Mutations in a nanobody designed against a bacterial DUF503 domain

A cysteine, the only one in the target, lay among the β-strands that formed the binding site, in the company of valines, alanines, histidines and acidic residues. The target was a bacterial DUF503 domain-containing protein, and the binder a 120-residue nanobody (VHH). All structures and binding effects described here were model predictions, not experimental findings.

Target sequence: MFVHSLCLHLHLPSHSLKGKRGIVKSILARARQDFNVSAAEVDLQDVPDEAVLAFATVTGDRSPGRHLLERLEDRIAEERPDVTIVAAEFEER

Starting nanobody sequence: EVQLVESGGGLVQPGGSLRLSCTTSTSIFDKYVMGWYRQAPGKQRELVASIYTTGYTKYADSMKGRFTISRDNARNTVFLEMNNLTTEDTAVYYCNARRVFRFSGGGEYWGQGTQVTVSS

Residues were numbered sequentially along each chain, not by an antibody scheme. Every mutation was made in the nanobody, and each mutant was compared with the parent sequence, meaning the best design up to that point. At the start, CDR2 residues Tyr52, Thr54 and Tyr56 gathered around target Val86, and Lys58 paired with target Glu50. In CDR3, Arg99 paired with target Glu89, while Phe101 and Phe103 lay against target Cys7 and its neighbours.

Tyr56→Phe with Phe101→Tyr left the nanobody a weaker predicted binder. Tyr56 had rested on target Thr84 and Val86, and Phe101 had spanned target Cys7, Leu8, His9, Val52 and Ala87 through Glu89. The mutant could not be placed reliably, so its contacts were unknown. Removing a hydroxyl from one ring or adding one to the other could each have been responsible. Neither mutation was kept.

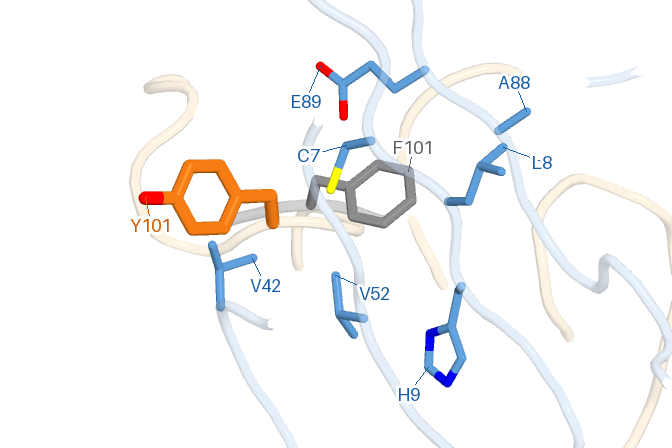
Phe101→Tyr near target Cys7, His9, Val52 and Glu89, with the old side chain in gray, the new one in orange and target residues in blue. In every panel, a dashed line is a polar contact in that particular model; some don't hold up in repeat predictions, and the text doesn't count them.

The Ser104→Leu variant showed greatly improved predicted binding. In CDR3, the serine had only grazed target Glu89 and Glu91, whereas leucine settled against Glu89, plausibly covering the nonpolar stem of that side chain. Nanobody Lys31, Thr53 and Thr54 gained contacts with target Glu89, Ala87 and Ile85, respectively, although Tyr52 left target His9 and the Lys58 salt bridge opened. This mutant became the parent sequence.

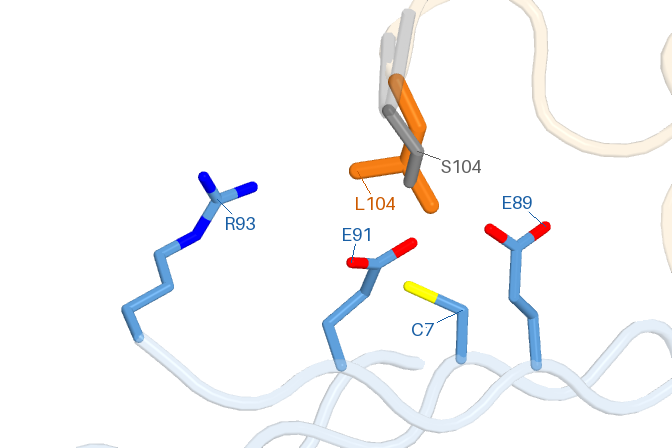
Ser104→Leu with target Cys7, Glu89, Glu91 and Arg93.

Carrying Thr54→Tyr and Phe101→Leu, the nanobody was impaired in predicted binding. Thr54 had hydrogen-bonded to the backbone of target Ile85 and Val86. Tyrosine kept a main-chain bond to Val86 and reached target Glu73, but lost the bond to Ile85. Leu101 retained only target Cys7, Val52 and Glu89 from the broad patch under phenylalanine. The smaller footprint was a plausible cause, though the mutations were not separated, and both were discarded.

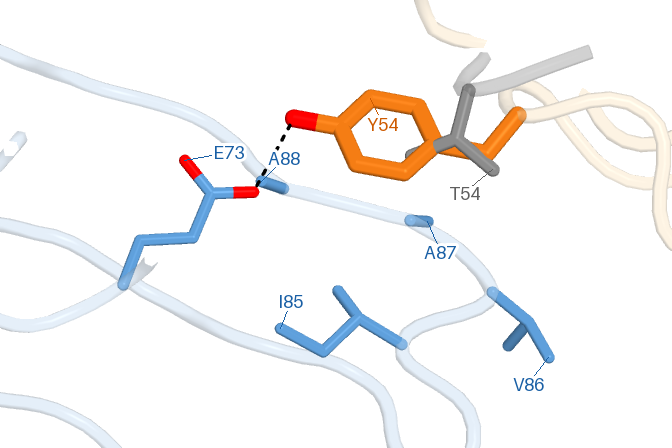
Thr54→Tyr with target Glu73 and Ile85 through Ala88.

Thr54→Ile with Arg99→His gave a much worse binder in the prediction. Isoleucine, branched like threonine but lacking its hydroxyl, touched only target Val86 and made neither backbone hydrogen bond. Histidine, shorter than arginine and mostly uncharged, lost the salt bridge to target Glu89. Polar anchors thus disappeared from both loops at once, and the parent sequence was retained.

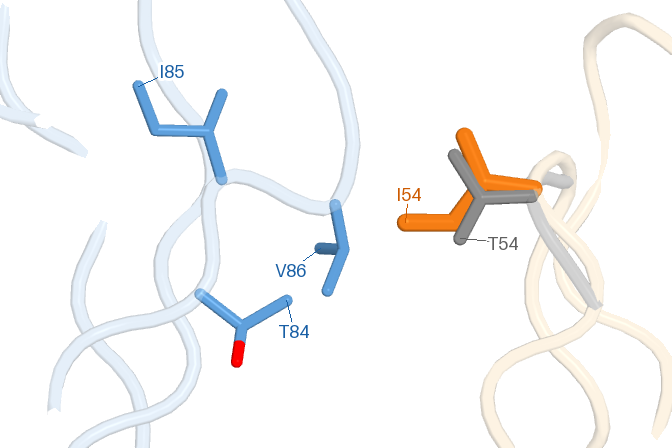
Thr54→Ile with target Thr84, Ile85 and Val86, the old binder superimposed on the new pose.

The predicted effect of Thr54→Met with Phe103→Lys was to reduce binding. Methionine preserved the contacts with target Ile85 through Ala87, but its only hydrogen bond joined its main chain to that of Val86. Phe103 had covered target Cys7, Val42 and Val52, whereas lysine merely brushed Val42. A charged side chain probably suited this nonpolar patch poorly, although either mutation could have contributed. Neither was carried forward.

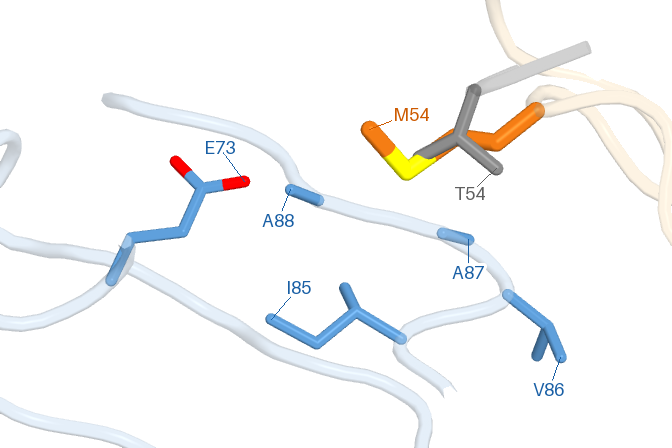
Thr54→Met with target Glu73 and Ile85 through Ala88.

Val100→Leu left the nanobody a weaker binder in the model. The longer CDR3 side chain kept valine's contact with target Ala87 and added target His9. In CDR2, however, Thr53 lost target Ala87, and Thr54 lost its hydrogen bond and packing with target Ile85. The extra bulk may have shifted the adjacent loop in this background, and the mutant was set aside.

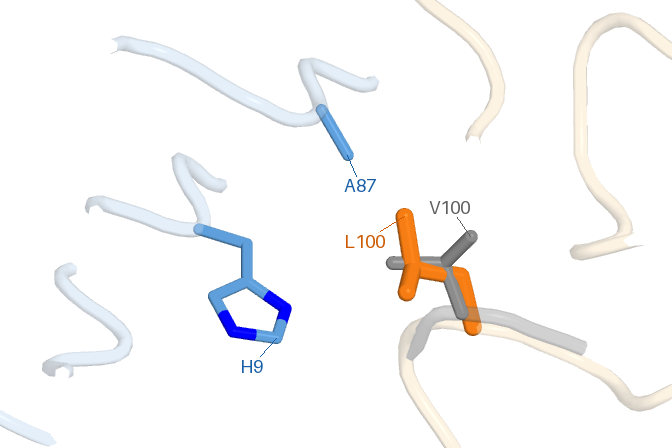
Val100→Leu with target His9 and Ala87.

The variant with Tyr56→Phe and Leu104→Ser showed sharply reduced predicted binding. The parent contacts, Tyr56 with target Thr84 and Val86 and Leu104 with target Glu89, gave way to an uncertain pose. Reverting the leucine presumably cost its earlier benefit. Yet this mutant differed from the starting design only by Phe56, which suggested that the tyrosine hydroxyl also mattered, though no hydrogen bond was identified to explain it. The parent sequence stood.

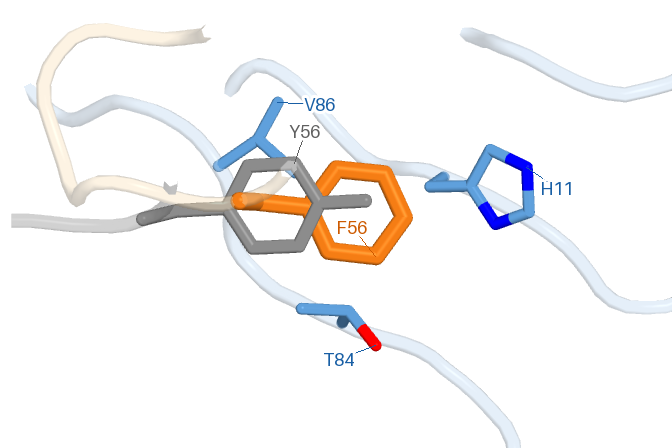
Tyr56→Phe with target His11, Thr84 and Val86.

With Tyr52→Asn and Val100→Thr, the nanobody was severely impaired in predicted binding. Tyr52 had leaned on target Val86 and Val100 on target Ala87, and the model found no dependable arrangement for the mutant. Both mutations put more polar groups opposite nonpolar side chains, a likely penalty that could not be divided between them. Both were dropped.

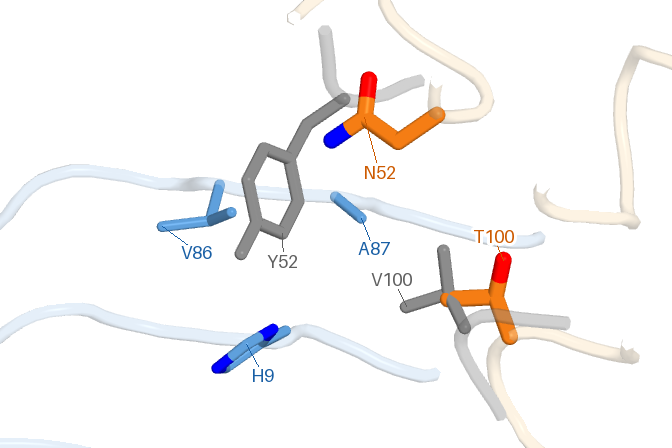
Tyr52→Asn and Val100→Thr with target His9, Val86 and Ala87.

Tyr56→Leu produced a far worse predicted binder. The tyrosine ring had lain across target Thr84 and Val86, and with leucine the complex no longer had a well-defined pose. As a single mutation, it indicated that hydrophobicity alone was insufficient here, and that the flat ring, its hydroxyl or both were needed. Tyr56 was retained.

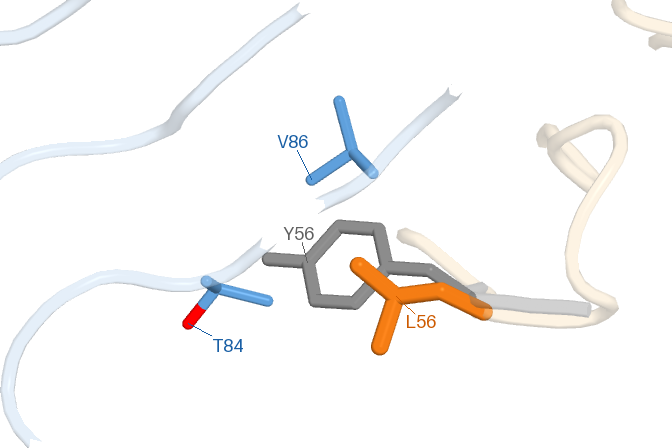
Tyr56→Leu with target Thr84 and Val86, the variant superimposed on the earlier design's pose.

What Phe103→Met did to predicted binding was essentially nothing. Methionine made only glancing contact with target Val42, Asp43 and Val52, in place of the ring's firmer seat on Cys7, Val42 and Val52. Thr54 lost its hold on target Ile85, while nanobody Lys58 and Arg102 formed salt bridges with target Glu50 and Asp43, perhaps in compensation. An aromatic ring appeared dispensable at this position, but the parent sequence was not replaced.

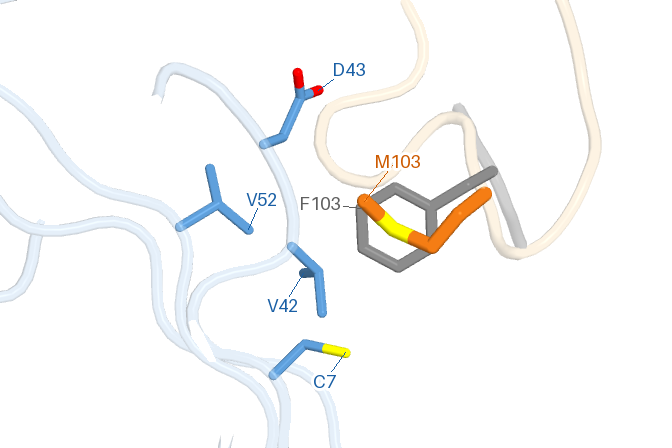
Phe103→Met with target Cys7, Val42, Asp43 and Val52.

Tyr52→Val with Thr53→Pro left the nanobody with weaker predicted binding. The new valine still reached target Val86. Thr53 had touched target Ala87 and hydrogen-bonded to the backbone of Ala88, whereas proline, which cannot donate a hydrogen bond, made no lasting contact. Thr54 also lost packing with target Ile85 and Ala87. Proline may have distorted CDR2, though loss of the tyrosine ring could also have counted. Neither mutation was adopted.

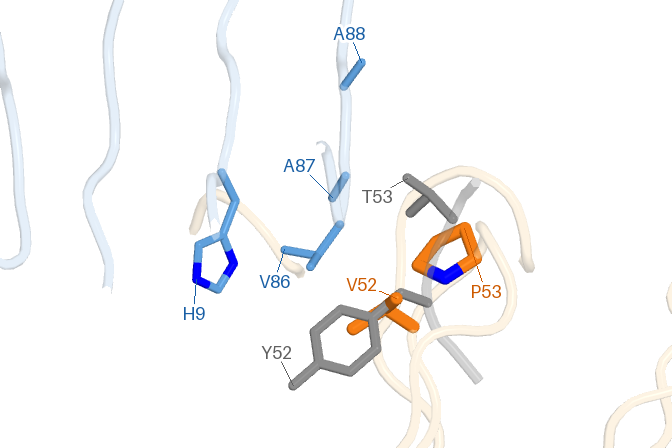
Tyr52→Val and Thr53→Pro with target His9, Val86, Ala87 and Ala88.

The Phe101→Trp variant showed a large fall in predicted binding. Phenylalanine had fitted between target Cys7 through His9, Val52 and Ala87 through Glu89, and with tryptophan no trustworthy pose emerged. The larger indole probably could not be accommodated. Together with the tyrosine and leucine double mutants, this suggested a close match to phenylalanine, which was kept.

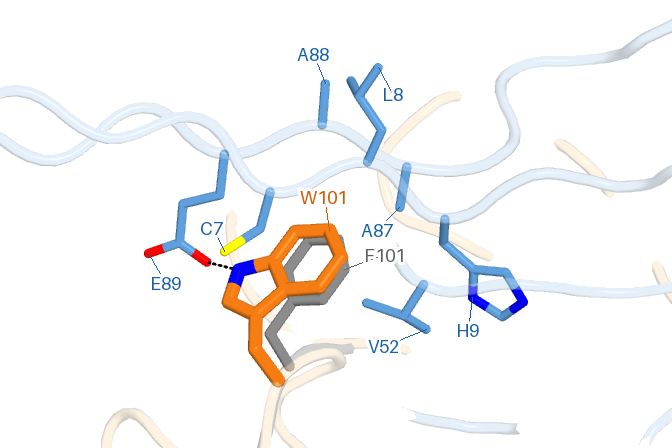
Phe101→Trp with target Cys7, Leu8, His9, Val52 and Ala87 through Glu89.

Carrying Tyr56→Arg and Phe103→Leu, the nanobody was strongly impaired in modelled binding. Arginine still lay against target Thr84 and Val86, but Leu103 kept only target Val42, and Thr54 lost its contacts with target Ile85 and Ala87. The earlier results at these positions made loss of the tyrosine the likelier cause, without isolating it. The parent sequence was unchanged.

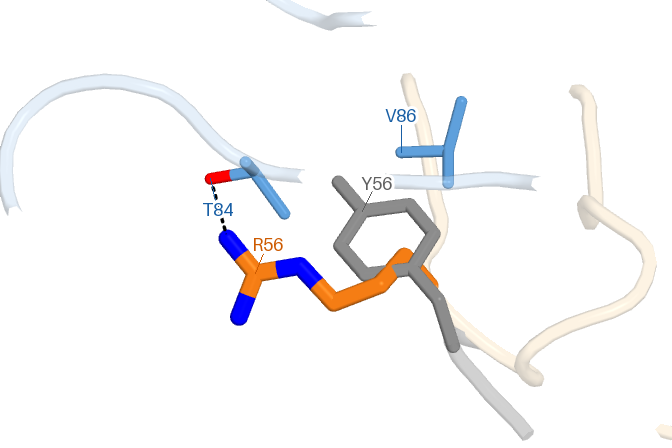
Tyr56→Arg with target Thr84 and Val86.

Asp30→Ser gave no appreciable change in predicted binding. This CDR1 aspartate had only skimmed target Ala88, and serine made no persistent contact. The position seemed too peripheral for its charge to matter, and the mutation was not taken up.

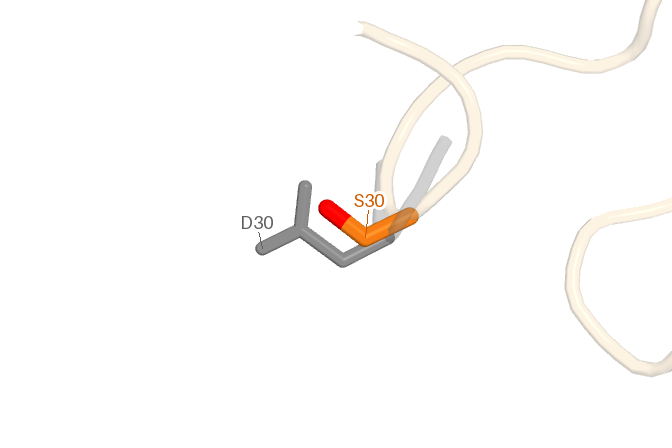
Asp30→Ser, with no target residue close enough to be drawn.

The computed effect of Thr53→Asn with Val100→Leu was to improve binding. Like threonine, asparagine touched target Ala87 and hydrogen-bonded to the backbone of Ala88. Leu100 rested on Ala87 as valine had, and Thr54 lost its hold on target Ile85, so the contacts did not explain the gain. Because Val100→Leu alone had been unfavorable, the benefit probably came from asparagine or from the pairing. Both mutations entered the parent sequence.

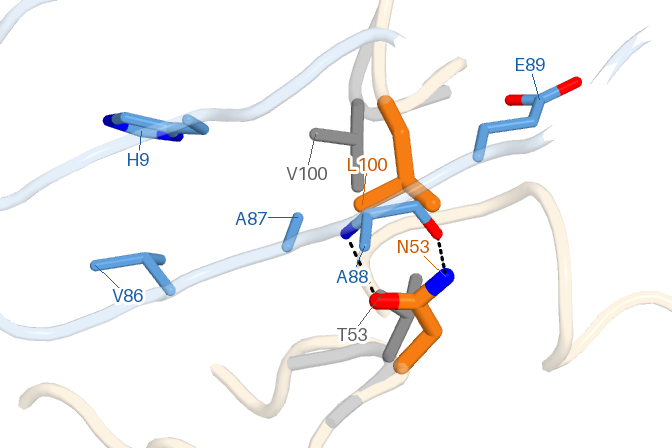
Thr53→Asn and Val100→Leu with target His9 and Val86 through Glu89.

Phe103→Ile with Gly106→Asp left the nanobody a stronger predicted binder. Isoleucine kept target Val42 but gave up Cys7 and Val52, and Leu100 lost its contact with target Ala87. Neither glycine nor aspartate at CDR3 position 106 engaged the target steadily. The contacts again offered no explanation, and an effect on loop shape was only a possibility. Both mutations were kept.

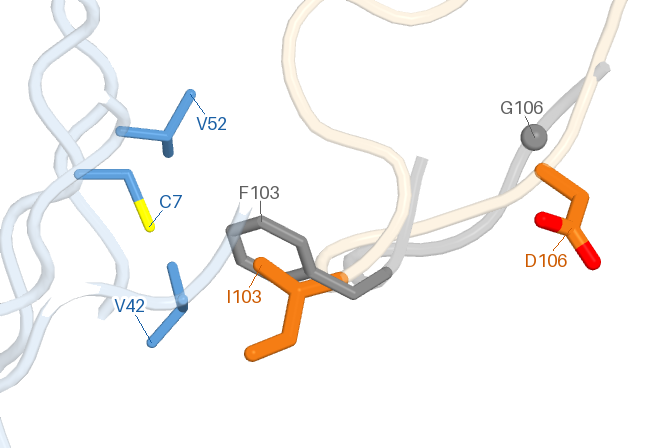
Phe103→Ile and Gly106→Asp with target Cys7, Val42 and Val52.

This mutant was the best design overall, carrying Thr53→Asn, Val100→Leu, Phe103→Ile, Ser104→Leu and Gly106→Asp. Its interface was modelled with confidence, and its predicted binding far exceeded that of the starting design.

Final nanobody sequence: EVQLVESGGGLVQPGGSLRLSCTTSTSIFDKYVMGWYRQAPGKQRELVASIYNTGYTKYADSMKGRFTISRDNARNTVFLEMNNLTTEDTAVYYCNARRLFRILGDGEYWGQGTQVTVSS

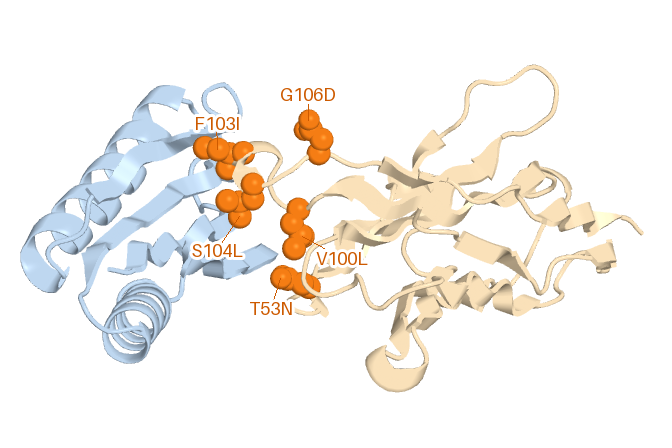
The final complex, with the target in pale blue, the nanobody in pale orange and side chains that differ from the start as orange spheres.

The predictions favored a nanobody that covered the target's strands with closely fitted nonpolar side chains. In CDR3, this meant phenylalanine at position 101, over target Cys7, His9, Val52 and Ala87 through Glu89, and leucine at 104, which finally touched target Cys7, Glu89 and Glu91. Position 103, beside target Val42, accepted nonaromatic hydrophobic residues. In CDR2, the predictions favored tyrosines at 52 and 56 around target Val86, and small polar residues, Asn53 and Thr54, bonded to the backbone of target Ala88 and Val86. Nanobody Arg99, Lys58 and Arg102 supplied salt bridges to target Glu89, Glu50 and Asp43, although the latter two also appeared in mutants with weaker predicted binding.

The clearest changes to avoid were tryptophan at 101, leucine at 56 and a return to serine at 104. Other replacements of Tyr56 or Phe101, larger residues at 54, proline at 53, histidine at 99, lysine at 103 and loss of Tyr52 were disfavored only in double mutants, and so with less certainty. Leucine at 100 was favored only when introduced together with Asn53.